Designing a nanobody against an Acetobacter DUF3293 protein

The starting design is a 120-residue nanobody modelled against a DUF3293 domain-containing protein from Acetobacter. Structures and effects on binding are all computed, not measured. Residues are numbered sequentially along each chain, without an antibody numbering scheme.

Target: MGRVRVLSPALFRAYCLTAYRAGALDVRVGRRARNVTERGDIVFLSACNPGGRRYPDRWNGRMMERLSEQLRRYDYIAGEGRLGRWAESLVAARMPLAKSLCLARLFRQNGVVLVRRDQIARLILLR

Starting nanobody: QVQLQESGGGLVQPGGSLRLSCAASGSISSILLIGWYRQAPGKQREQVATIIANGYTDYADSVKGRFTISRDNAKNTVYLQMNSLKPEDTAVYYCNAYVGLLSAPSDSSWGQGTQVTVSS

Structure prediction before any mutation:
């Protein structure tokens, strides 16, 4: 059970500097999202490296496929988070925040990134 | 799971230097954040220095200007260069990593660490 209780300053910096990209979206936590023209919630979420442990690419690919099965009712596109040479697969999905947090918990993730038109992008952490 | 092994500790006089090594069992370019932490007897473990995937570093105020964190991706090793050591730097030093973007950080077992003792 890997749950973050306190986000360290260094990890928070890493999240804020990470580029969350999917299609035309290029988003940073704490910045206004660009190229968001439609209303509604967009959520970035991943199934990679559950529990914060590094898994092989093929295994992470299978986890992302399982996440996609949970997303079949929603519009989503594949993307990545990138910081320097580090990158990790994720999706951007048009879906309710509450459902996205349930999925993040299911895949042992720390949280999601919430994007809304004309608002700063926010990191939403699981309790 | 990436395994990390600390080394390089020892006994040194005040004003001296040591370089600690954190050798990883896998590629450190796949790790979002690697950090050095320390724990003195009777005190809580504290963050000393961190390096994130784009090379940015952060330091505790007590070590700024004296300690430098760096990494060598080819050797899969992260270093802590400790200069101008003081008795207050005496502690067991640990390295640890956070590998995932939005994944829950594993509070996996801390290693045994490497002892640094600064005394006359």
């Amino acid at each position: 059970m890997g749950r973050v209780r306190v986000l360290s300053p260094a990890l928070f910096r890493a999240y804020c500097l990470t580029a969350y990209r999917a299609g035309a979206l290029d988003v940073r936590v704490g910045r206004r999202a660009r190229n968001v023209t439609e209303r509604g919630d967009i959520v970035f979420l991943s199934a990679c490296n559950p529990g914060g442990r590094r898994y092989p690419d093929r295994w992470n690919g299978r986890m992302m496929e399982r996440l996609s099965e949970q997303l079949r009712r929603y519009d989503y596109i594949a993307g990545e988070g990138r910081l320097g040479r580090w990158a990790e697969s994720l999706v951007a999905a048009r879906m309710p925040l509450a459902k996205s947090l349930c999925l993040a918990r299911l895949f042992r993730q720390n949280g999601v990134v919430l994007v809304r038109r004309d608002q700063i992008a926010r990191l939403i952490l699981l309790r | 799971q990436v395994q990390l092994q600390e080394s390089g500790g020892g006994l040194v006089q005040p004003g001296g230097s040591l370089r600690l090594s954190c050798a990883a069992s896998g590629s450190i370019s796949s790790i979002l954040l690697i950090g050095w932490y320390r724990q003195a007897p009777g005190k809580q473990r504290e963050q000393v220095a961190t390096i994130i995937a784009n090379g940015y570093t952060d330091y505790a105020d007590s070590v700024k200007g004296r300690f430098t964190i760096s990494r060598d991706n080819a050797k899969n090793t992260v270093y802590l260069q400790m200069n101008s050591l003081k008795p207050e730097d005496t502690a067991v030093y640990y390295c640890n990593a956070y590998v995932g973007l939005l994944s829950a950080p594993s509070d996996s077992s801390w290693g045994q660490g490497t002892q640094v003792t600064v005394s006359s």

The nanobody's CDR1 and CDR2 rest against a target helix bearing A10, L11, R13, A14 and L17, and against the strand residues L83 and W86. CDR3 runs past the target's Y15 and hydrogen-bonds to two of its loops, around N49 to G52 and R108 to G111. Every edit is made in the nanobody, and each variant is compared with the current lead, initially the starting design.

Y56D replaces a CDR2 tyrosine lying against the target's R13 and L17. Predicted affinity is essentially unchanged, and the edit is not kept. D56 forms a salt bridge with R13, but the binder's D58 loses its own and some packing disappears, so the gain and losses may cancel.

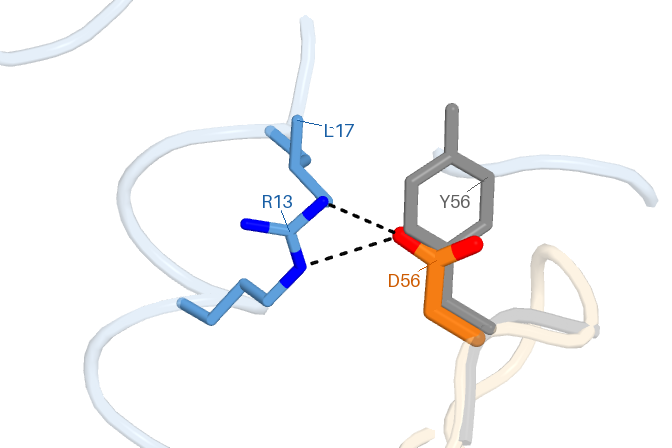
Y56D beside target R13 and L17, with the old side chain in gray, the new one in orange and target residues in blue. Here and below, any dashes link polar atoms that lie close in one sampled model; the text follows the consensus of the predictions, so the two can differ.

G100P alters a CDR3 glycine that only grazes the target's W86 and E88. The predicted effect is strongly negative. No reliable pose emerges, leaving no contacts to interpret, though proline may forbid a backbone shape that glycine allows.

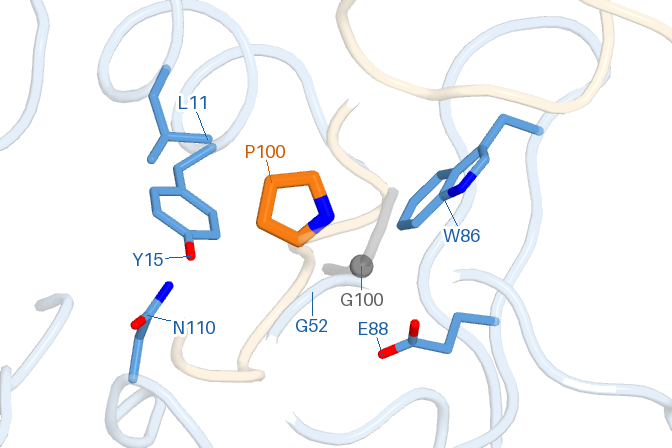
G100P among target L11, Y15, W86 and E88.

V99A and L102N come together in CDR3. V99 touches the target's R53 and R54 and makes a backbone hydrogen bond to W86, while L102 pairs its backbone with those of N110 and G111. Predicted affinity increases, and this variant becomes the current lead. The pose shifts, with A99 keeping R54 and W86. N102 hydrogen-bonds to the target backbone at N49, G52, R108 and N110, and rests against Q109. An amide plausibly suits these exposed backbone groups, although this variant cannot separate the two edits.

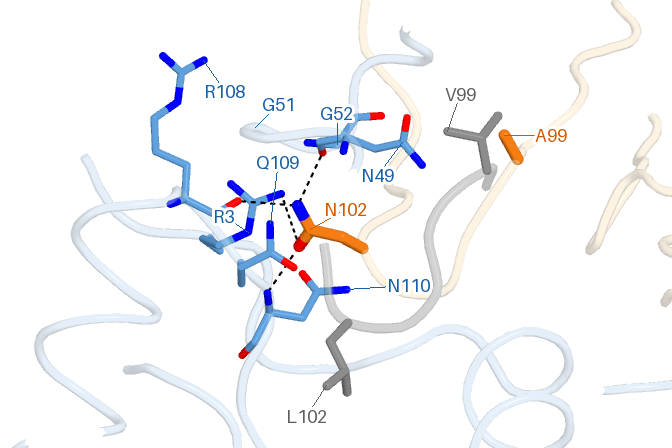
The L102N and V99A variant near target N49, G52, R108, Q109 and N110.

N54Q lengthens a CDR2 side chain that touches the target's L83. The predicted effect is neutral, so N54 stays. Q54 contacts G84 instead, apparently trading one modest contact for another.

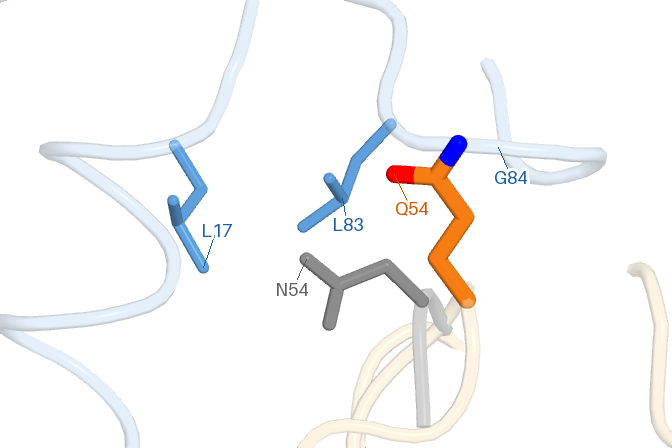
N54Q near target L83 and G84.

L32I and N54I change a CDR1 leucine against the target's A14 and W86, and the asparagine beside L83. Predicted affinity decreases, and both are dropped. I32 keeps the old partners and adds L83, which I54 also touches. These contacts explain neither the loss nor which edit causes it.

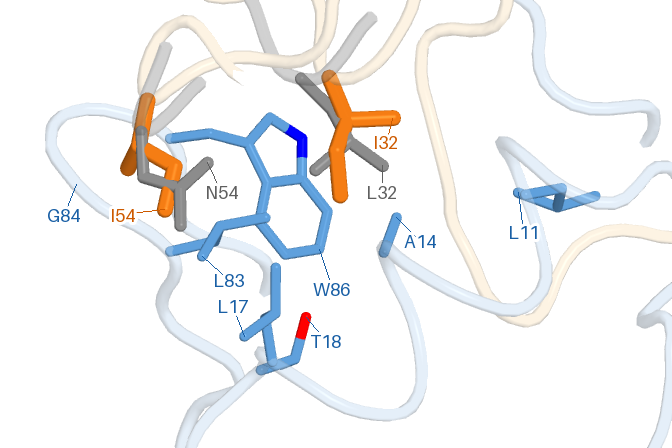
L32I and N54I around target A14, L83 and W86.

D58L removes the CDR2 aspartate that forms a salt bridge with the target's R13. The predicted effect is positive, and L58 joins the current lead. Leucine lies against A10 and R13, while the binder's N102 loses its bond to G52. Arginine has a greasy stem as well as a charged tip, and covering it may be worth more than a salt bridge that competes with water.

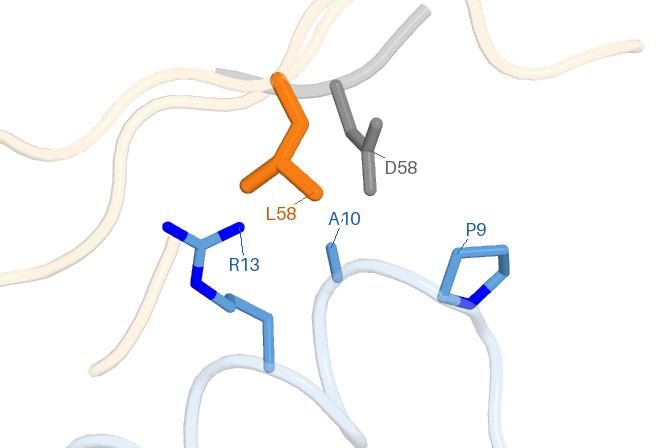
D58L beside target P9, A10 and R13.

I52Y enlarges a CDR2 residue in contact with the target's R13, A14 and L83. Predicted affinity increases, and the edit is carried forward. Y52 retains all three partners, reaches A10 and L17, and hydrogen-bonds to the A10 backbone. Small alanines leave room on this helix face, which the ring probably fills. Nearby, the binder's L32 gains contact with L83, while L33 and L58 give up L11 and A10, respectively.

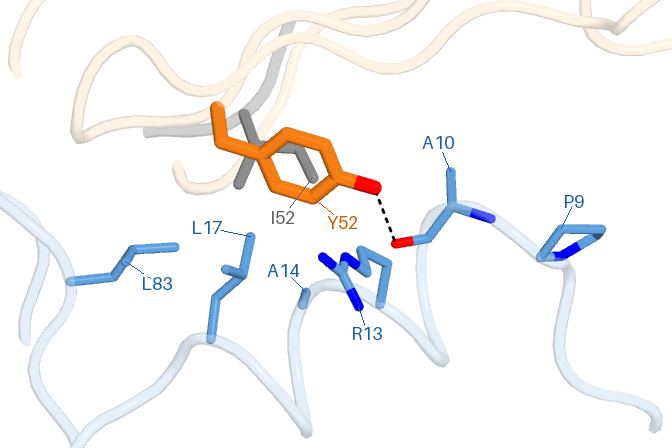
I52Y against target A10, R13, A14, L17 and L83.

L32F and Y52L alter both the leucine against the target's A14, L83 and W86 and the tyrosine spanning the helix. Together they have a negative predicted effect, and neither is kept. F32 adds L11, but L52 holds only A14 and L83 and makes no hydrogen bond. Reduced coverage of the helix is a plausible cause, though the phenylalanine could also contribute.

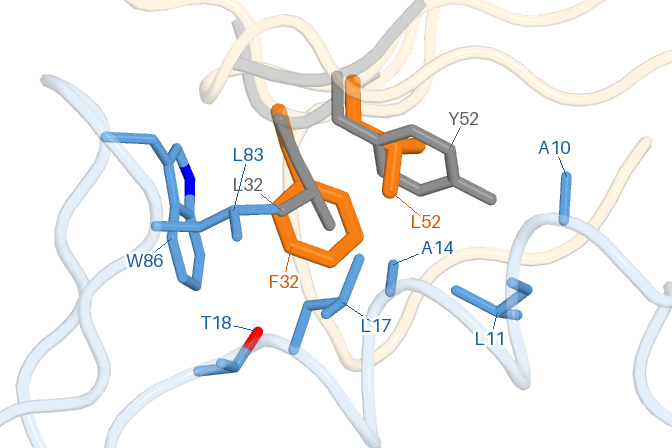
Y52L and L32F among target A10, L11, A14, L17, L83 and W86.

S30L changes a CDR1 serine at the fringe of the target's R85 and W86. Predicted affinity holds steady, and the current lead stands. Leucine hardly reaches them either, so its extra hydrophobic surface seems to find little to cover.

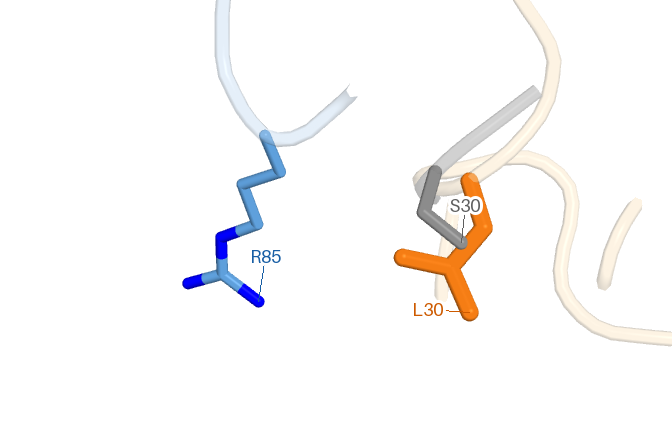
S30L near target R85.

Y52L is next paired with N102L, replacing the tyrosine on the target helix and the asparagine bonded to the target backbone at N49, R108 and N110. Predicted affinity decreases sharply, and the pair is discarded. L52 touches R13, A14 and L83 but loses A10 and L17. L102 meets Y15 and L45, retaining a hydrogen bond only to N110, through its backbone. Both sites lose polar contacts, so either could be responsible.

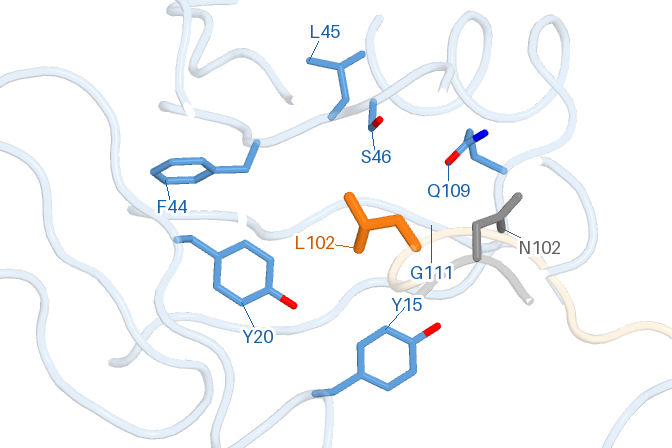
N102L, from the variant with Y52L, near target Y15, L45 and Q109.

G100S and L101G edit neighbors in CDR3. G100 has only marginal contact with the target's L11 and W86, whereas L101 nestles among A14, Y15, T18 and W86, with backbone hydrogen bonds to Y15 and N110. The predicted effect is strongly negative, and neither edit survives. S100 touches N49 and G52 and hydrogen-bonds to E88, but G101 retains only the bond to Y15, and the binder's N102 loses most of its partners. Emptying the leucine's niche probably loosens the loop, although replacing G100 may also matter.

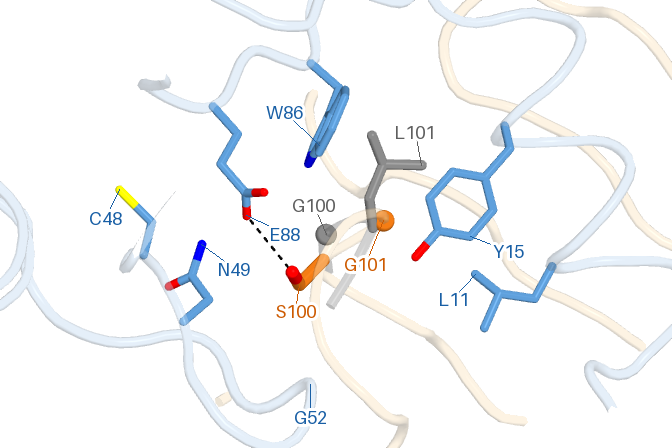
L101G and G100S among target Y15, N49, G52, W86 and E88.

N102L alone replaces the asparagine that links the target's N49, R108 and N110 and touches Q109. There is a large decrease in predicted affinity, so N102 remains. L102 contacts Y15 and L45 and pairs its backbone with N110 and G111, while the binder's L101 loses its bond to N110. This isolates the value of asparagine in the current lead: hydrophobic contact apparently cannot replace its hydrogen bonds to two target loops.

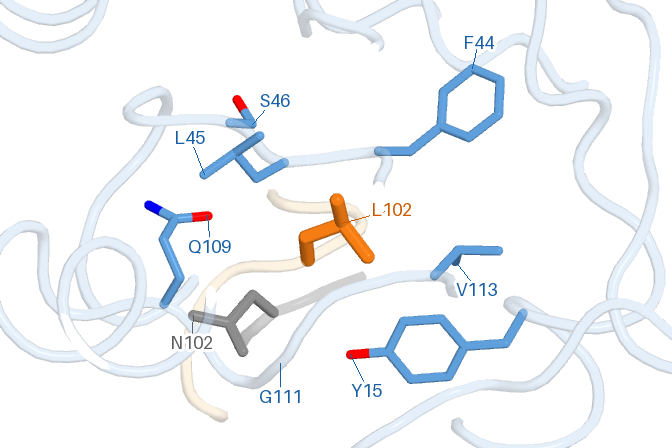
N102L near target Y15, L45, Q109 and G111, with the old binder laid onto the new pose.

A53L and N102Y enlarge the CDR2 alanine against the target's L83 and that same loop-bridging asparagine. The predicted effect is strongly negative, and both are set aside. The complex has no trustworthy pose. Crowding or loss of the amide could be involved, but neither edit can be singled out.

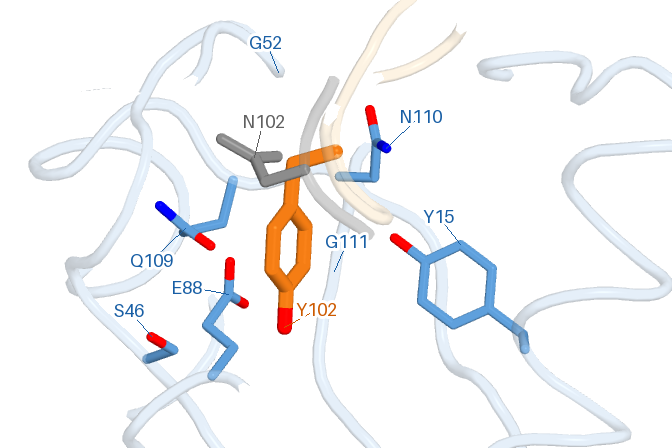
N102Y, from the variant with A53L, near target Y15, G52, Q109 and N110.

L32R puts a charge in place of the leucine against the target's A14, L83 and W86. Predicted affinity decreases steeply, and L32 stays. R32 keeps A14 and W86 and hydrogen-bonds to T18, but leaves L83. The binder's L101 loses its packing against A14 and Y15 and moves toward Y20 and E88, while N102 loses N49. The long, charged side chain likely disrupts a hydrophobic patch shared with CDR3.

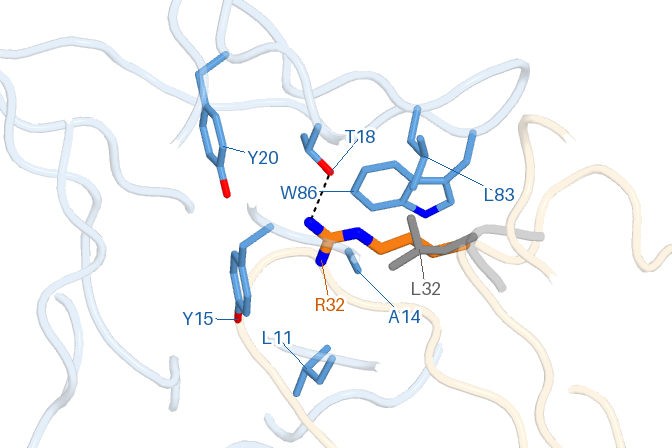
L32R among target A14, Y15, T18, L83 and W86.

Y52Q replaces the ring covering the target's A10, R13, A14, L17 and L83. The predicted effect is negative, and the tyrosine is retained. Q52 still hydrogen-bonds to the A10 backbone but packs only against A14. Because that bond survives, broad packing appears to be an important part of tyrosine's advantage.

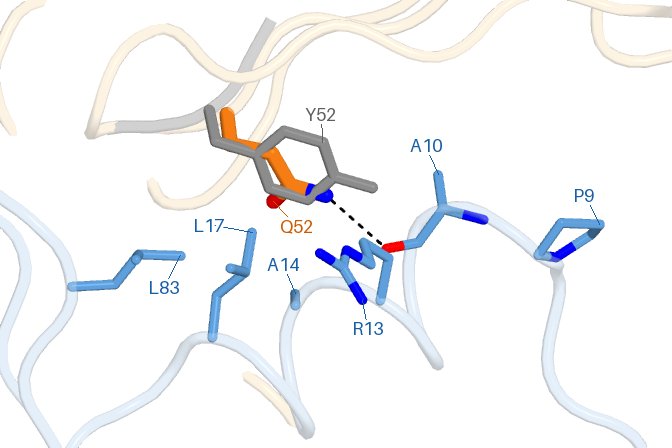
Y52Q beside target A10, R13, A14, L17 and L83.

The best design overall carries I52Y, D58L, V99A and L102N. Its predicted affinity is far higher than that of the starting design, and its interface is modelled with confidence. The framework residue Q47 also contacts the target's S8, P9 and A10.

Final nanobody: QVQLQESGGGLVQPGGSLRLSCAASGSISSILLIGWYRQAPGKQREQVATIYANGYTLYADSVKGRFTISRDNAKNTVYLQMNSLKPEDTAVYYCNAYAGLNSAPSDSSWGQGTQVTVSS

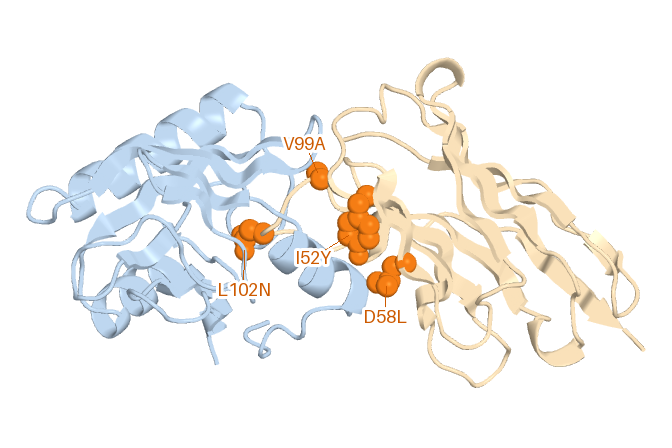
The final complex, with the target in pale blue, the binder in pale orange and side chains that differ from the start as orange spheres.

Against this target, the predictions favor broad packing on the helix and a small hydrogen-bonding side chain between the loops. On the binder, that means tyrosine at 52 across the target's A10, R13, A14 and L17, leucine at 58 against R13, and asparagine at 102 bonding to the backbone of N49, R108 and N110. They also favor keeping the binder's L32 and L101 against the patch around the target's A14 and W86, although L101 is only changed together with G100. A99 is carried along without separate evidence of benefit, and the single edits at 30, 54 and 56 make little predicted difference. The changes to avoid, by these predictions, are arginine at 32, proline at 100, leucine in place of N102, and side chains at 52 that cover less of the helix.